User: This site mixes exposed hydrophobic side chains on strands with loops that offer charges, hydroxyls and backbone groups. How can a binder cover the greasy parts without leaving the polar ones unsatisfied? The target is a UPAR/Ly6 domain-containing protein from Anabas testudineus, possibly just one domain of it, and the binder is a nanobody.

Target: MKTVILALLVLLVVNQSEGLRCRCGGKKICSSPIETCTRLADACGSIIITAGSMPSFSRGCVSSRDCMRMNYPGISSCHSCGFDLCN

Starting nanobody: QVQLAETGGGLVQPGGARTLSCAASESISSINDMGWYRQAPGKPRELVAEISRGGSTDYGDSLKGRFTISRDNAANTVNLQMNNLAPEDTALYYCNAVGWRGGSFTFYWGQGTQVTVSS

The predicted pose of the binder on its target:
Amino acid sequence: MKTVILALLVLLVVNQSEGLRCRCGGKKICSSPIETCTRLADACGSIIITAGSMPSFSRGCVSSRDCMRMNYPGISSCHSCGFDLCN
Amino acid sequence: QVQLAETGGGLVQPGGARTLSCAASESISSINDMGWYRQAPGKPRELVAEISRGGSTDYGDSLKGRFTISRDNAANTVNLQMNNLAPEDTALYYCNAVGWRGGSFTFYWGQGTQVTVSS
Repeated sequence: MKTVILALLVLLVVNQSEGLRCRCGGKKICSSPIETCTRLADACGSIIITAGSMPSFSRGCVSSRDCMRMNYPGISSCHSCGFDLCN
Repeated sequence: QVQLAETGGGLVQPGGARTLSCAASESISSINDMGWYRQAPGKPRELVAEISRGGSTDYGDSLKGRFTISRDNAANTVNLQMNNLAPEDTALYYCNAVGWRGGSFTFYWGQGTQVTVSS
């Protein structure tokens, strides 16, 4: 009985880590330095905004499509990657 | 999707003033950064001014002291006061919003409003 209960608790803990996990930080307002992506975000992103007096950096879950559309010469660049904590 | 609509453009005499306004389709209090960019013919798009959700501002280097950006949360607009306008300020002015929607970071742009400074 104790062994079955422990095995069930281990299974529950193991099954809690689903979805792509990304570092979250910079100008993004984050509840945690690591966030789990929703289905709308298929990648981890690194965004640099170079317009203005100082560069700004942001990291977090992104869609790879939106990231590609955020490359504006002189304004911003976005790099995305598809595995946990790759940003 | 955030939709942005610019108003206030038009023809202005040198030394004149204008206020550009940007209305957003969603509450601006939930958007990280909003601002104004401009693009003159044959030149790249450049930052004019930006304002954070907390009210911090940043301006393009050549524009300091002449332009002022502000948030009006009640009107749901971001406004650009432009003073002492010169022919080099002639450009298409774009409203911009930067934020996280549905767990994704993205830019939103308006269609632009033309400001023309000529004698």

Reply: All structures and binding effects here come from computation, not experiment. Numbering runs sequentially along each chain, without an antibody scheme.

In the starting model, the nanobody's CDR3 lays W100 against target K28 and G60, and F105 and F107 over a hydrophobic patch around target I49 and M70. Framework residues meet target A51, Y72 and I75. Each step is compared with the working design, the best so far.

User: The first step changes the nanobody's S to F at position 29, S to T at position 56 and V to R at position 98. Neither serine has a steady contact, and V98 grazes target I49. What happens?

Reply: Predicted affinity is higher, and this becomes the working design. F29 and T56 make no steady contact, while R98 rests against target I49, perhaps through its long aliphatic stem. The binder's F107 leaves I49, and its W100 gains contact with target S58 and R59, including a hydrogen bond to S58. No single substitution can be credited.

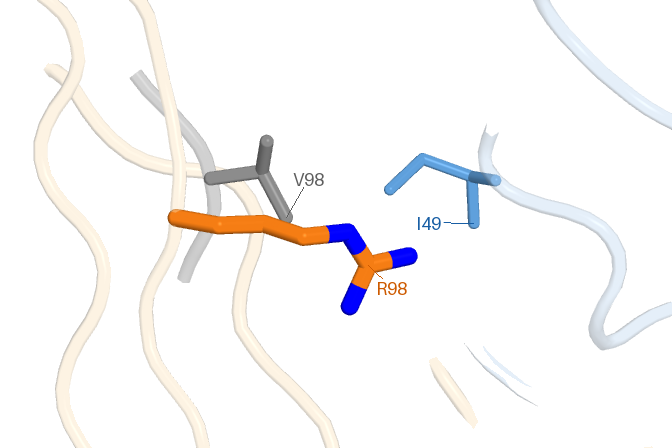
V to R at position 98 beside target I49, with the old side chain gray, the new one orange and target residues blue. In every panel, a dashed line is a polar contact in that particular model; the text goes by what most predictions agree on, which may be fewer bonds.

User: What about G to V at position 103, S to N at position 104 and F to I at position 105? G103 brushes target T38, A41 and C61, S104 hydrogen-bonds to the target's S63 backbone, and F105 covers target I47 and M70.

Reply: That is a poorer predicted binder, so it is dropped. V103 skims target T38 and L40, and I105 meets target I47, V62 and M70. N104 loses the bond to S63, and the binder's W100 loses its bond to S58. Those losses may matter, but the three effects cannot be separated.

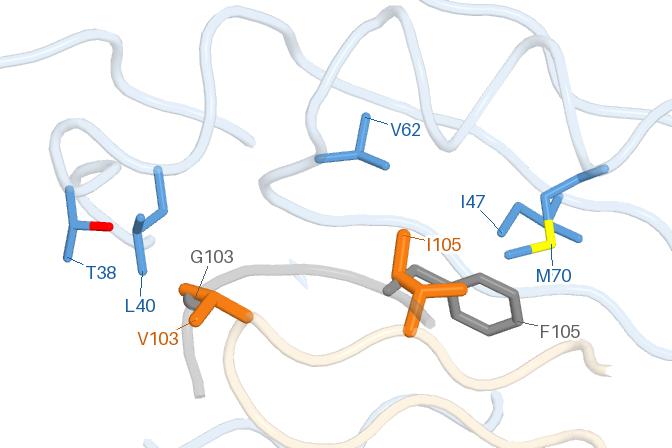
F to I at position 105 and G to V at position 103, with target T38, L40, I47, V62 and M70.

User: Take D to L at position 58, W to S at position 100 and G to Y at position 103. The binder's D58 hydrogen-bonds to the side chain and backbone of target S53. W100 spans target K28, I47, S58 to G60 and V62, and G103 lies near target T38.

Reply: Predicted affinity is far lower, and no reliable binding arrangement emerges. Removing a carboxylate and a broad ring while adding bulk at a glycine could each contribute.

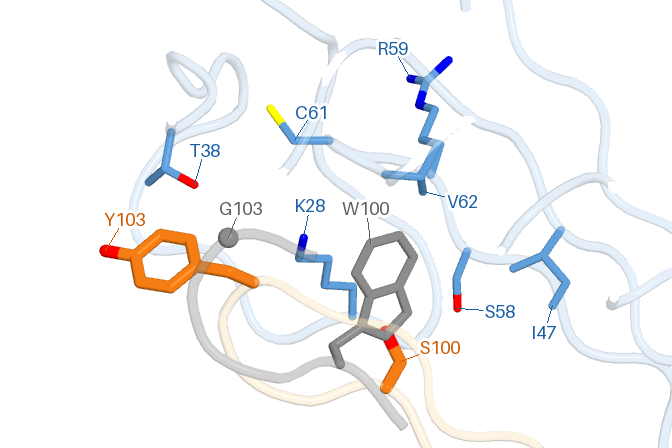
W to S at position 100 and G to Y at position 103, with target K28, T38, I47, R59 and V62.

User: And G to I at position 103 alone, where glycine lightly touches target T38, A41 and C61?

Reply: It makes a poorer predicted binder, although I103 sits against target T38. The loop may need glycine's small size or backbone freedom more than added contact.

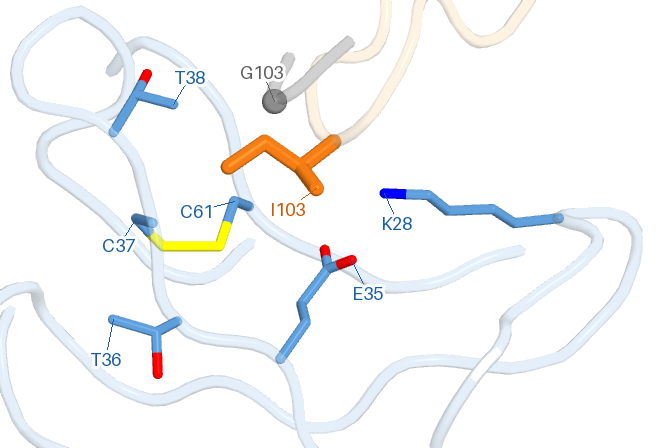
G to I at position 103, with target K28, E35, T38 and C61.

User: What does G to D at position 102 do? That glycine has no steady contact in the working design.

Reply: Predicted affinity is essentially unchanged, so glycine stays. D102 only brushes target L40, which offers its charge no partner.

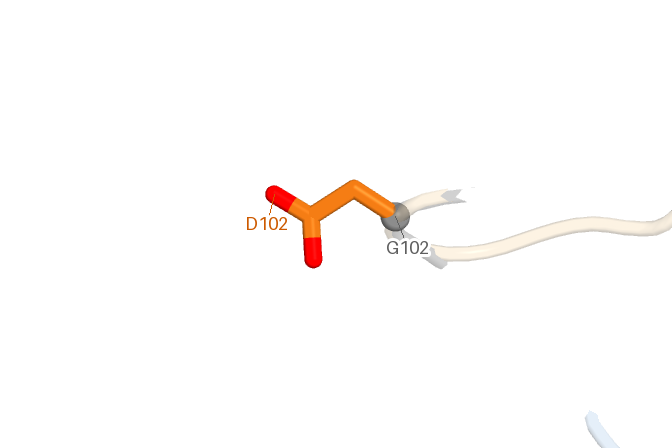
G to D at position 102, with no target residue close enough to draw.

User: How about D to Y at position 58? The aspartate lies against target G52 and S53 and hydrogen-bonds to S53.

Reply: This gives lower predicted affinity. Y58 still covers both residues, but the hydrogen bonds are gone. This target loop seems to need a well-placed acceptor, which a ring's surface cannot replace.

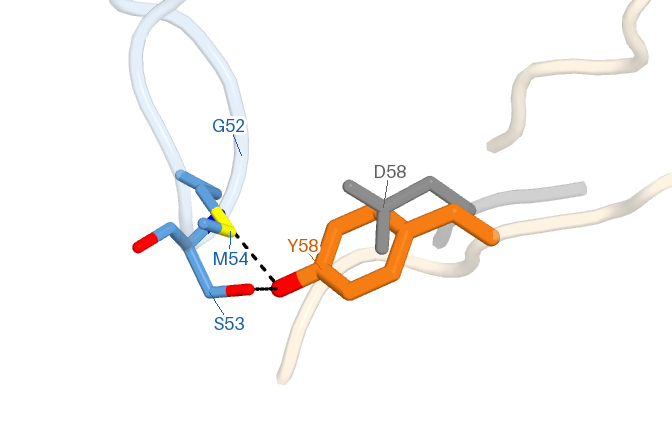
D to Y at position 58, with target G52, S53 and M54.

User: Consider S to T at position 104, where serine bonds to the backbone of target S63.

Reply: The result is a better predicted binder and the new working design. T104 keeps that hydrogen bond. With no new contact to explain the gain, one possibility is that threonine's branching holds the hydroxyl in place.

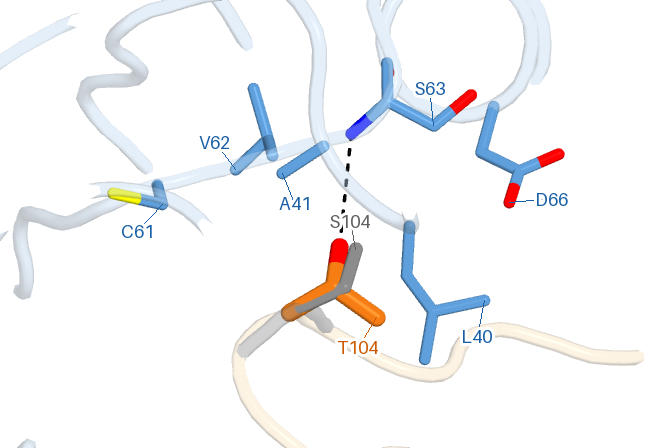
S to T at position 104, with target L40, V62, S63 and D66.

User: What follows from G to A at position 99, which has no steady target contact?

Reply: Predicted affinity is lower. A99 makes no contact either, but other binder residues shift: W100 loses target S58 and W109 loses target I75, while G102 gains a backbone bond to target T38 and F107 regains target I49. The methyl probably reshapes CDR3 unfavorably.

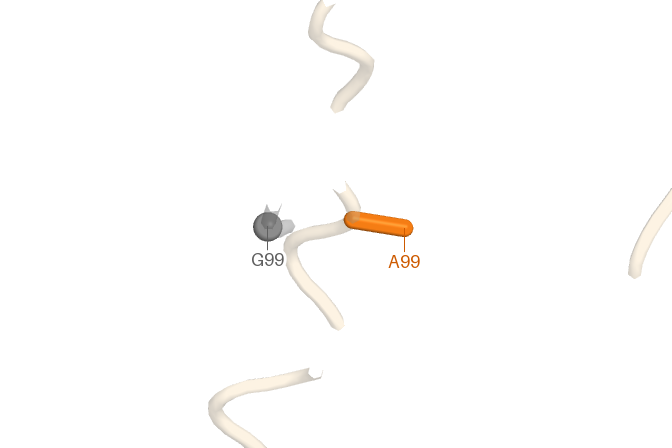
G to A at position 99, with no target residue near enough to show.

User: And F to R at position 105, where the ring rests on target I47 and M70?

Reply: The variant is a far poorer predicted binder, with no dependable modelled complex. Burying a charge against those nonpolar side chains is probably costly.

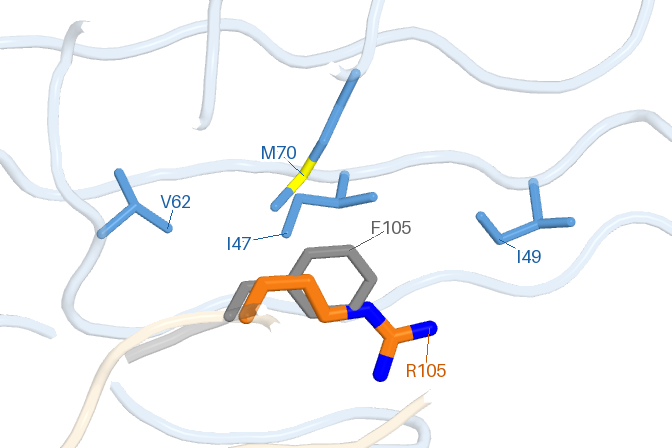
F to R at position 105, with target I47, I49, V62 and M70.

User: What about G to A at position 103, in light contact with target T38, A41 and C61?

Reply: Predicted affinity is lower. A103 also skims target K28 and E35, but the neighboring T104 loses its bond to target S63. Since both alanine and isoleucine do worse, this turn likely depends on having no side chain.

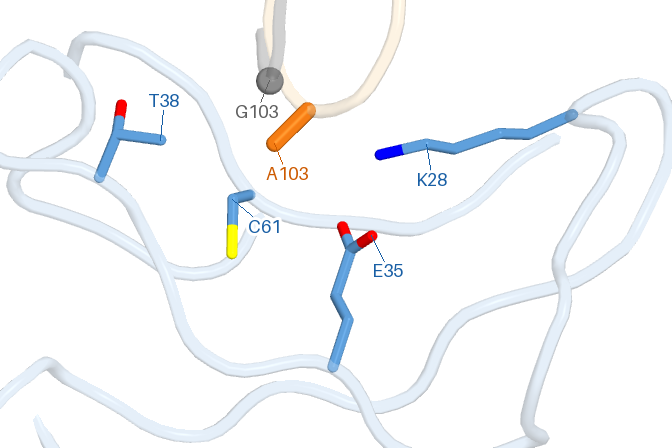
G to A at position 103, with target K28, E35, T38 and C61.

User: Take W to Y at position 100. The tryptophan stretches from target K28 across I47, S58 to G60 and V62, hydrogen-bonding to S58.

Reply: Predicted affinity is far lower. Y100 retains only K28, and farther away the binder's L47 and D58 lose their contacts with target A51 and G52. Aromatic character alone seems insufficient: the indole's breadth and NH donor may seat the whole nanobody.

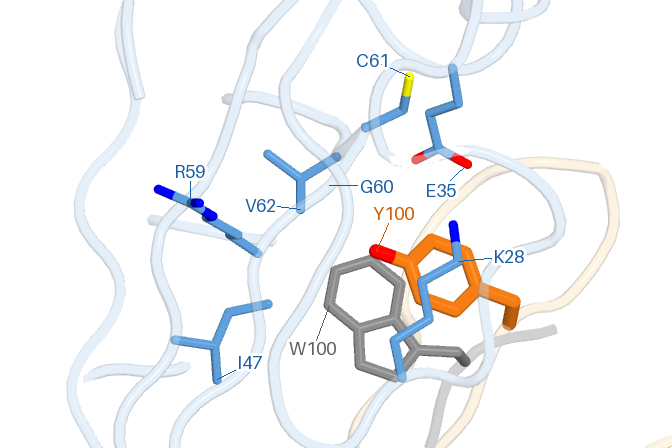
W to Y at position 100, with target K28, I47, R59, G60 and V62.

User: How does F to N at position 105 fare, again over target I47 and M70?

Reply: It is a far poorer predicted binder, and its placement on the target is uncertain. Since a neutral amide fares badly as arginine does, the likely problem is losing hydrophobic cover for this patch.

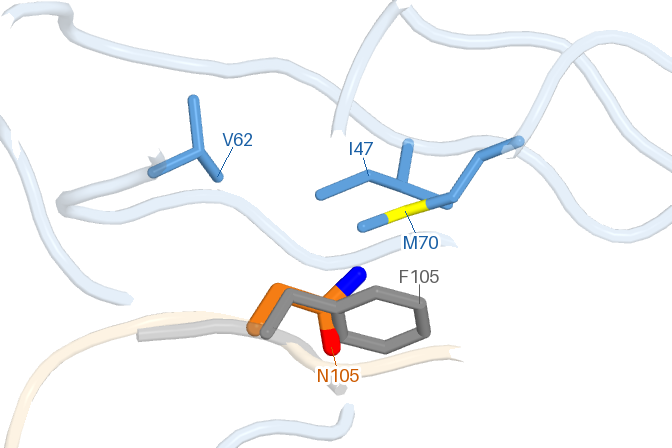
F to N at position 105, with target I47, V62 and M70.

User: And D to T at position 58, where aspartate hydrogen-bonds to target S53?

Reply: Predicted affinity is lower. T58 only grazes S53 and forms no bond to it. Neither this hydroxyl nor tyrosine's replaces the carboxylate, suggesting that reach and geometry matter along with polarity.

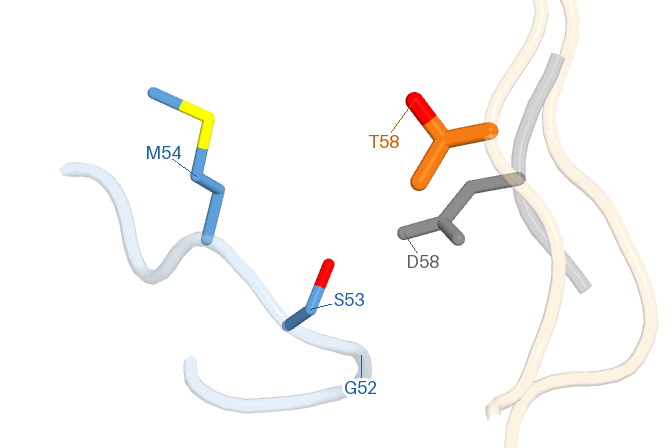
D to T at position 58, with target G52, S53 and M54.

User: What about N to P at position 32, a CDR1 residue without steady target contact?

Reply: This is a far better predicted binder, and it becomes the working design. P32 has no steady contact either, so contacts do not explain it. Proline restricts the backbone and might hold CDR1 in a shape suited to binding.

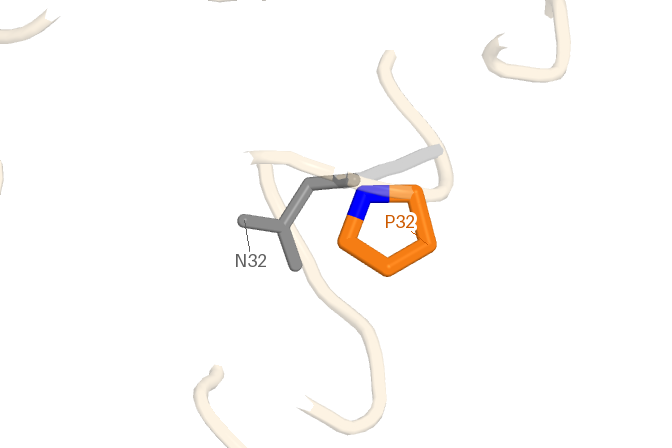
N to P at position 32, with no target residue close enough to draw.

User: Now combine S to R at position 30, G to A at position 99 and G to D at position 102. Only G102 touches the target, lightly at L40.

Reply: Predicted affinity is far lower. R30 and A99 make no steady contact, and D102 skims target T38 and L40. As with A99 alone, the binder's W100 loses target S58 and W109 loses target I75. Alanine plausibly contributes, but the larger drop cannot be assigned to it alone.

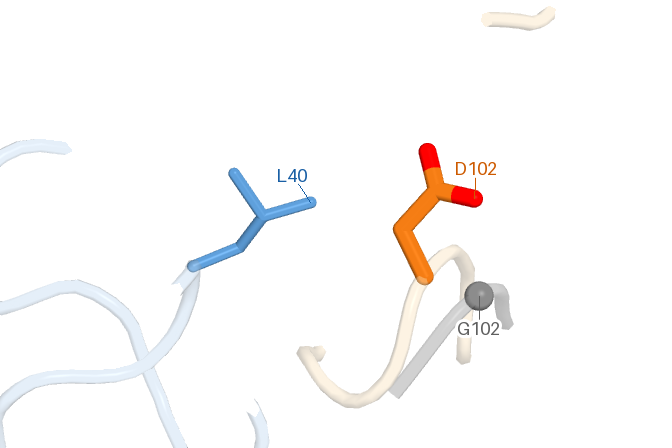
G to D at position 102, with target L40.

User: What does T to F at position 106 do? The threonine has no steady contact in the working design.

Reply: Predicted affinity stays about the same, and threonine is retained. F106 finds no steady partner, so the ring probably points away from the target.

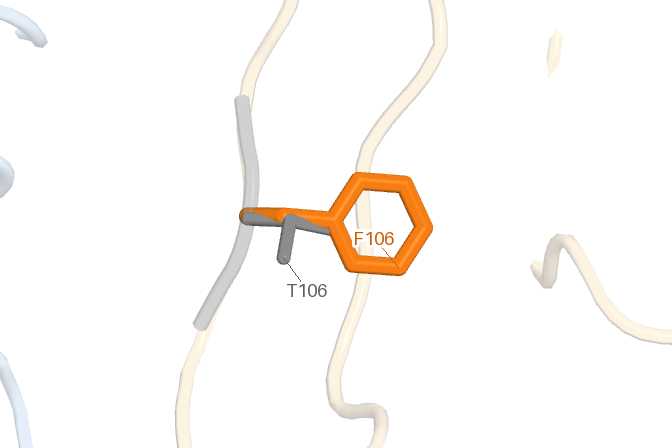
T to F at position 106, with no target residue near enough to show.

User: And G to D at position 54, a CDR2 residue also lacking steady contact?

Reply: It is about as good a predicted binder, so the working design stands. D54 makes no steady contact, and the salt bridge between binder D33 and target K27 disappears. That bridge may therefore contribute little.

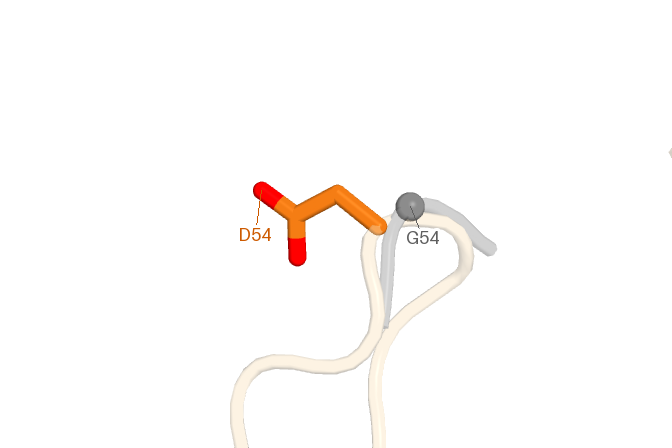
G to D at position 54, with no target residue close enough to draw.

User: Consider D to L at position 33, T to Y at position 104 and F to L at position 107. D33 pairs with target K27, T104 bonds to target S63, and F107 covers target M70, Y72 and S76.

Reply: Together they give far lower predicted affinity. L33 and Y104 have no steady contacts, L107 keeps M70 and Y72 but loses S76, and the binder's W100 loses target V62. Lost polar bonds and reduced coverage may both contribute.

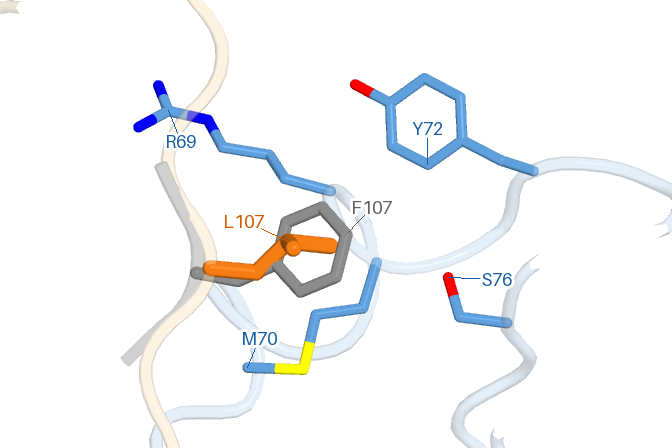
F to L at position 107, with target R69, M70, Y72 and S76.

User: Which design is best overall?

Reply: The one carrying S to F at position 29, N to P at position 32, S to T at position 56, V to R at position 98 and S to T at position 104. It is a far better predicted binder than the start, with a confidently modelled interface.

Final nanobody: QVQLAETGGGLVQPGGARTLSCAASESIFSIPDMGWYRQAPGKPRELVAEISRGGTTDYGDSLKGRFTISRDNAANTVNLQMNNLAPEDTALYYCNARGWRGGTFTFYWGQGTQVTVSS

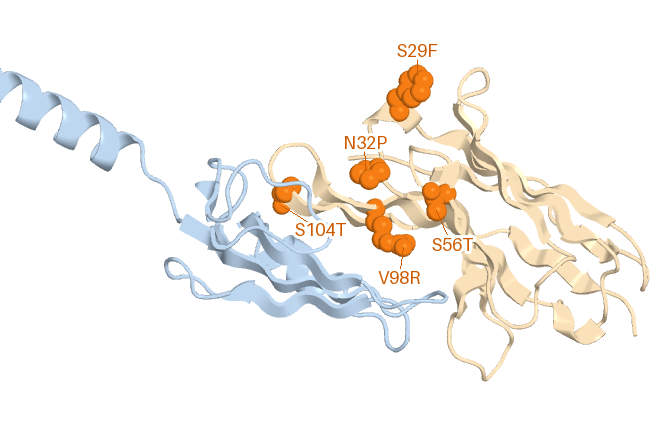
The whole final complex, target pale blue and binder pale orange, with side chains that differ from the start as orange spheres.

User: So what does this target want from a binder?

Reply: The predictions favor tryptophan at binder position 100, spread over target S58 to G60, and a hydrophobic side chain such as phenylalanine at 105, over target I47 and M70. Among polar contacts, they favor aspartate at 58 for target S53 and threonine at 104 for the target's S63 backbone.

The binder's R98, F107 and framework Y37, R45, L47 and W109 cover target I49, A51, M70, Y72 and I75, though none is varied alone.

Loop shape also appears to count, with proline favored at binder position 32 and glycine at 99 and 103. The single substitutions at 54, 102 and 106 change little. Avoid polar or charged residues at 105, a smaller ring at 100, losing the carboxylate at 58, and adding side chains at 99 or 103.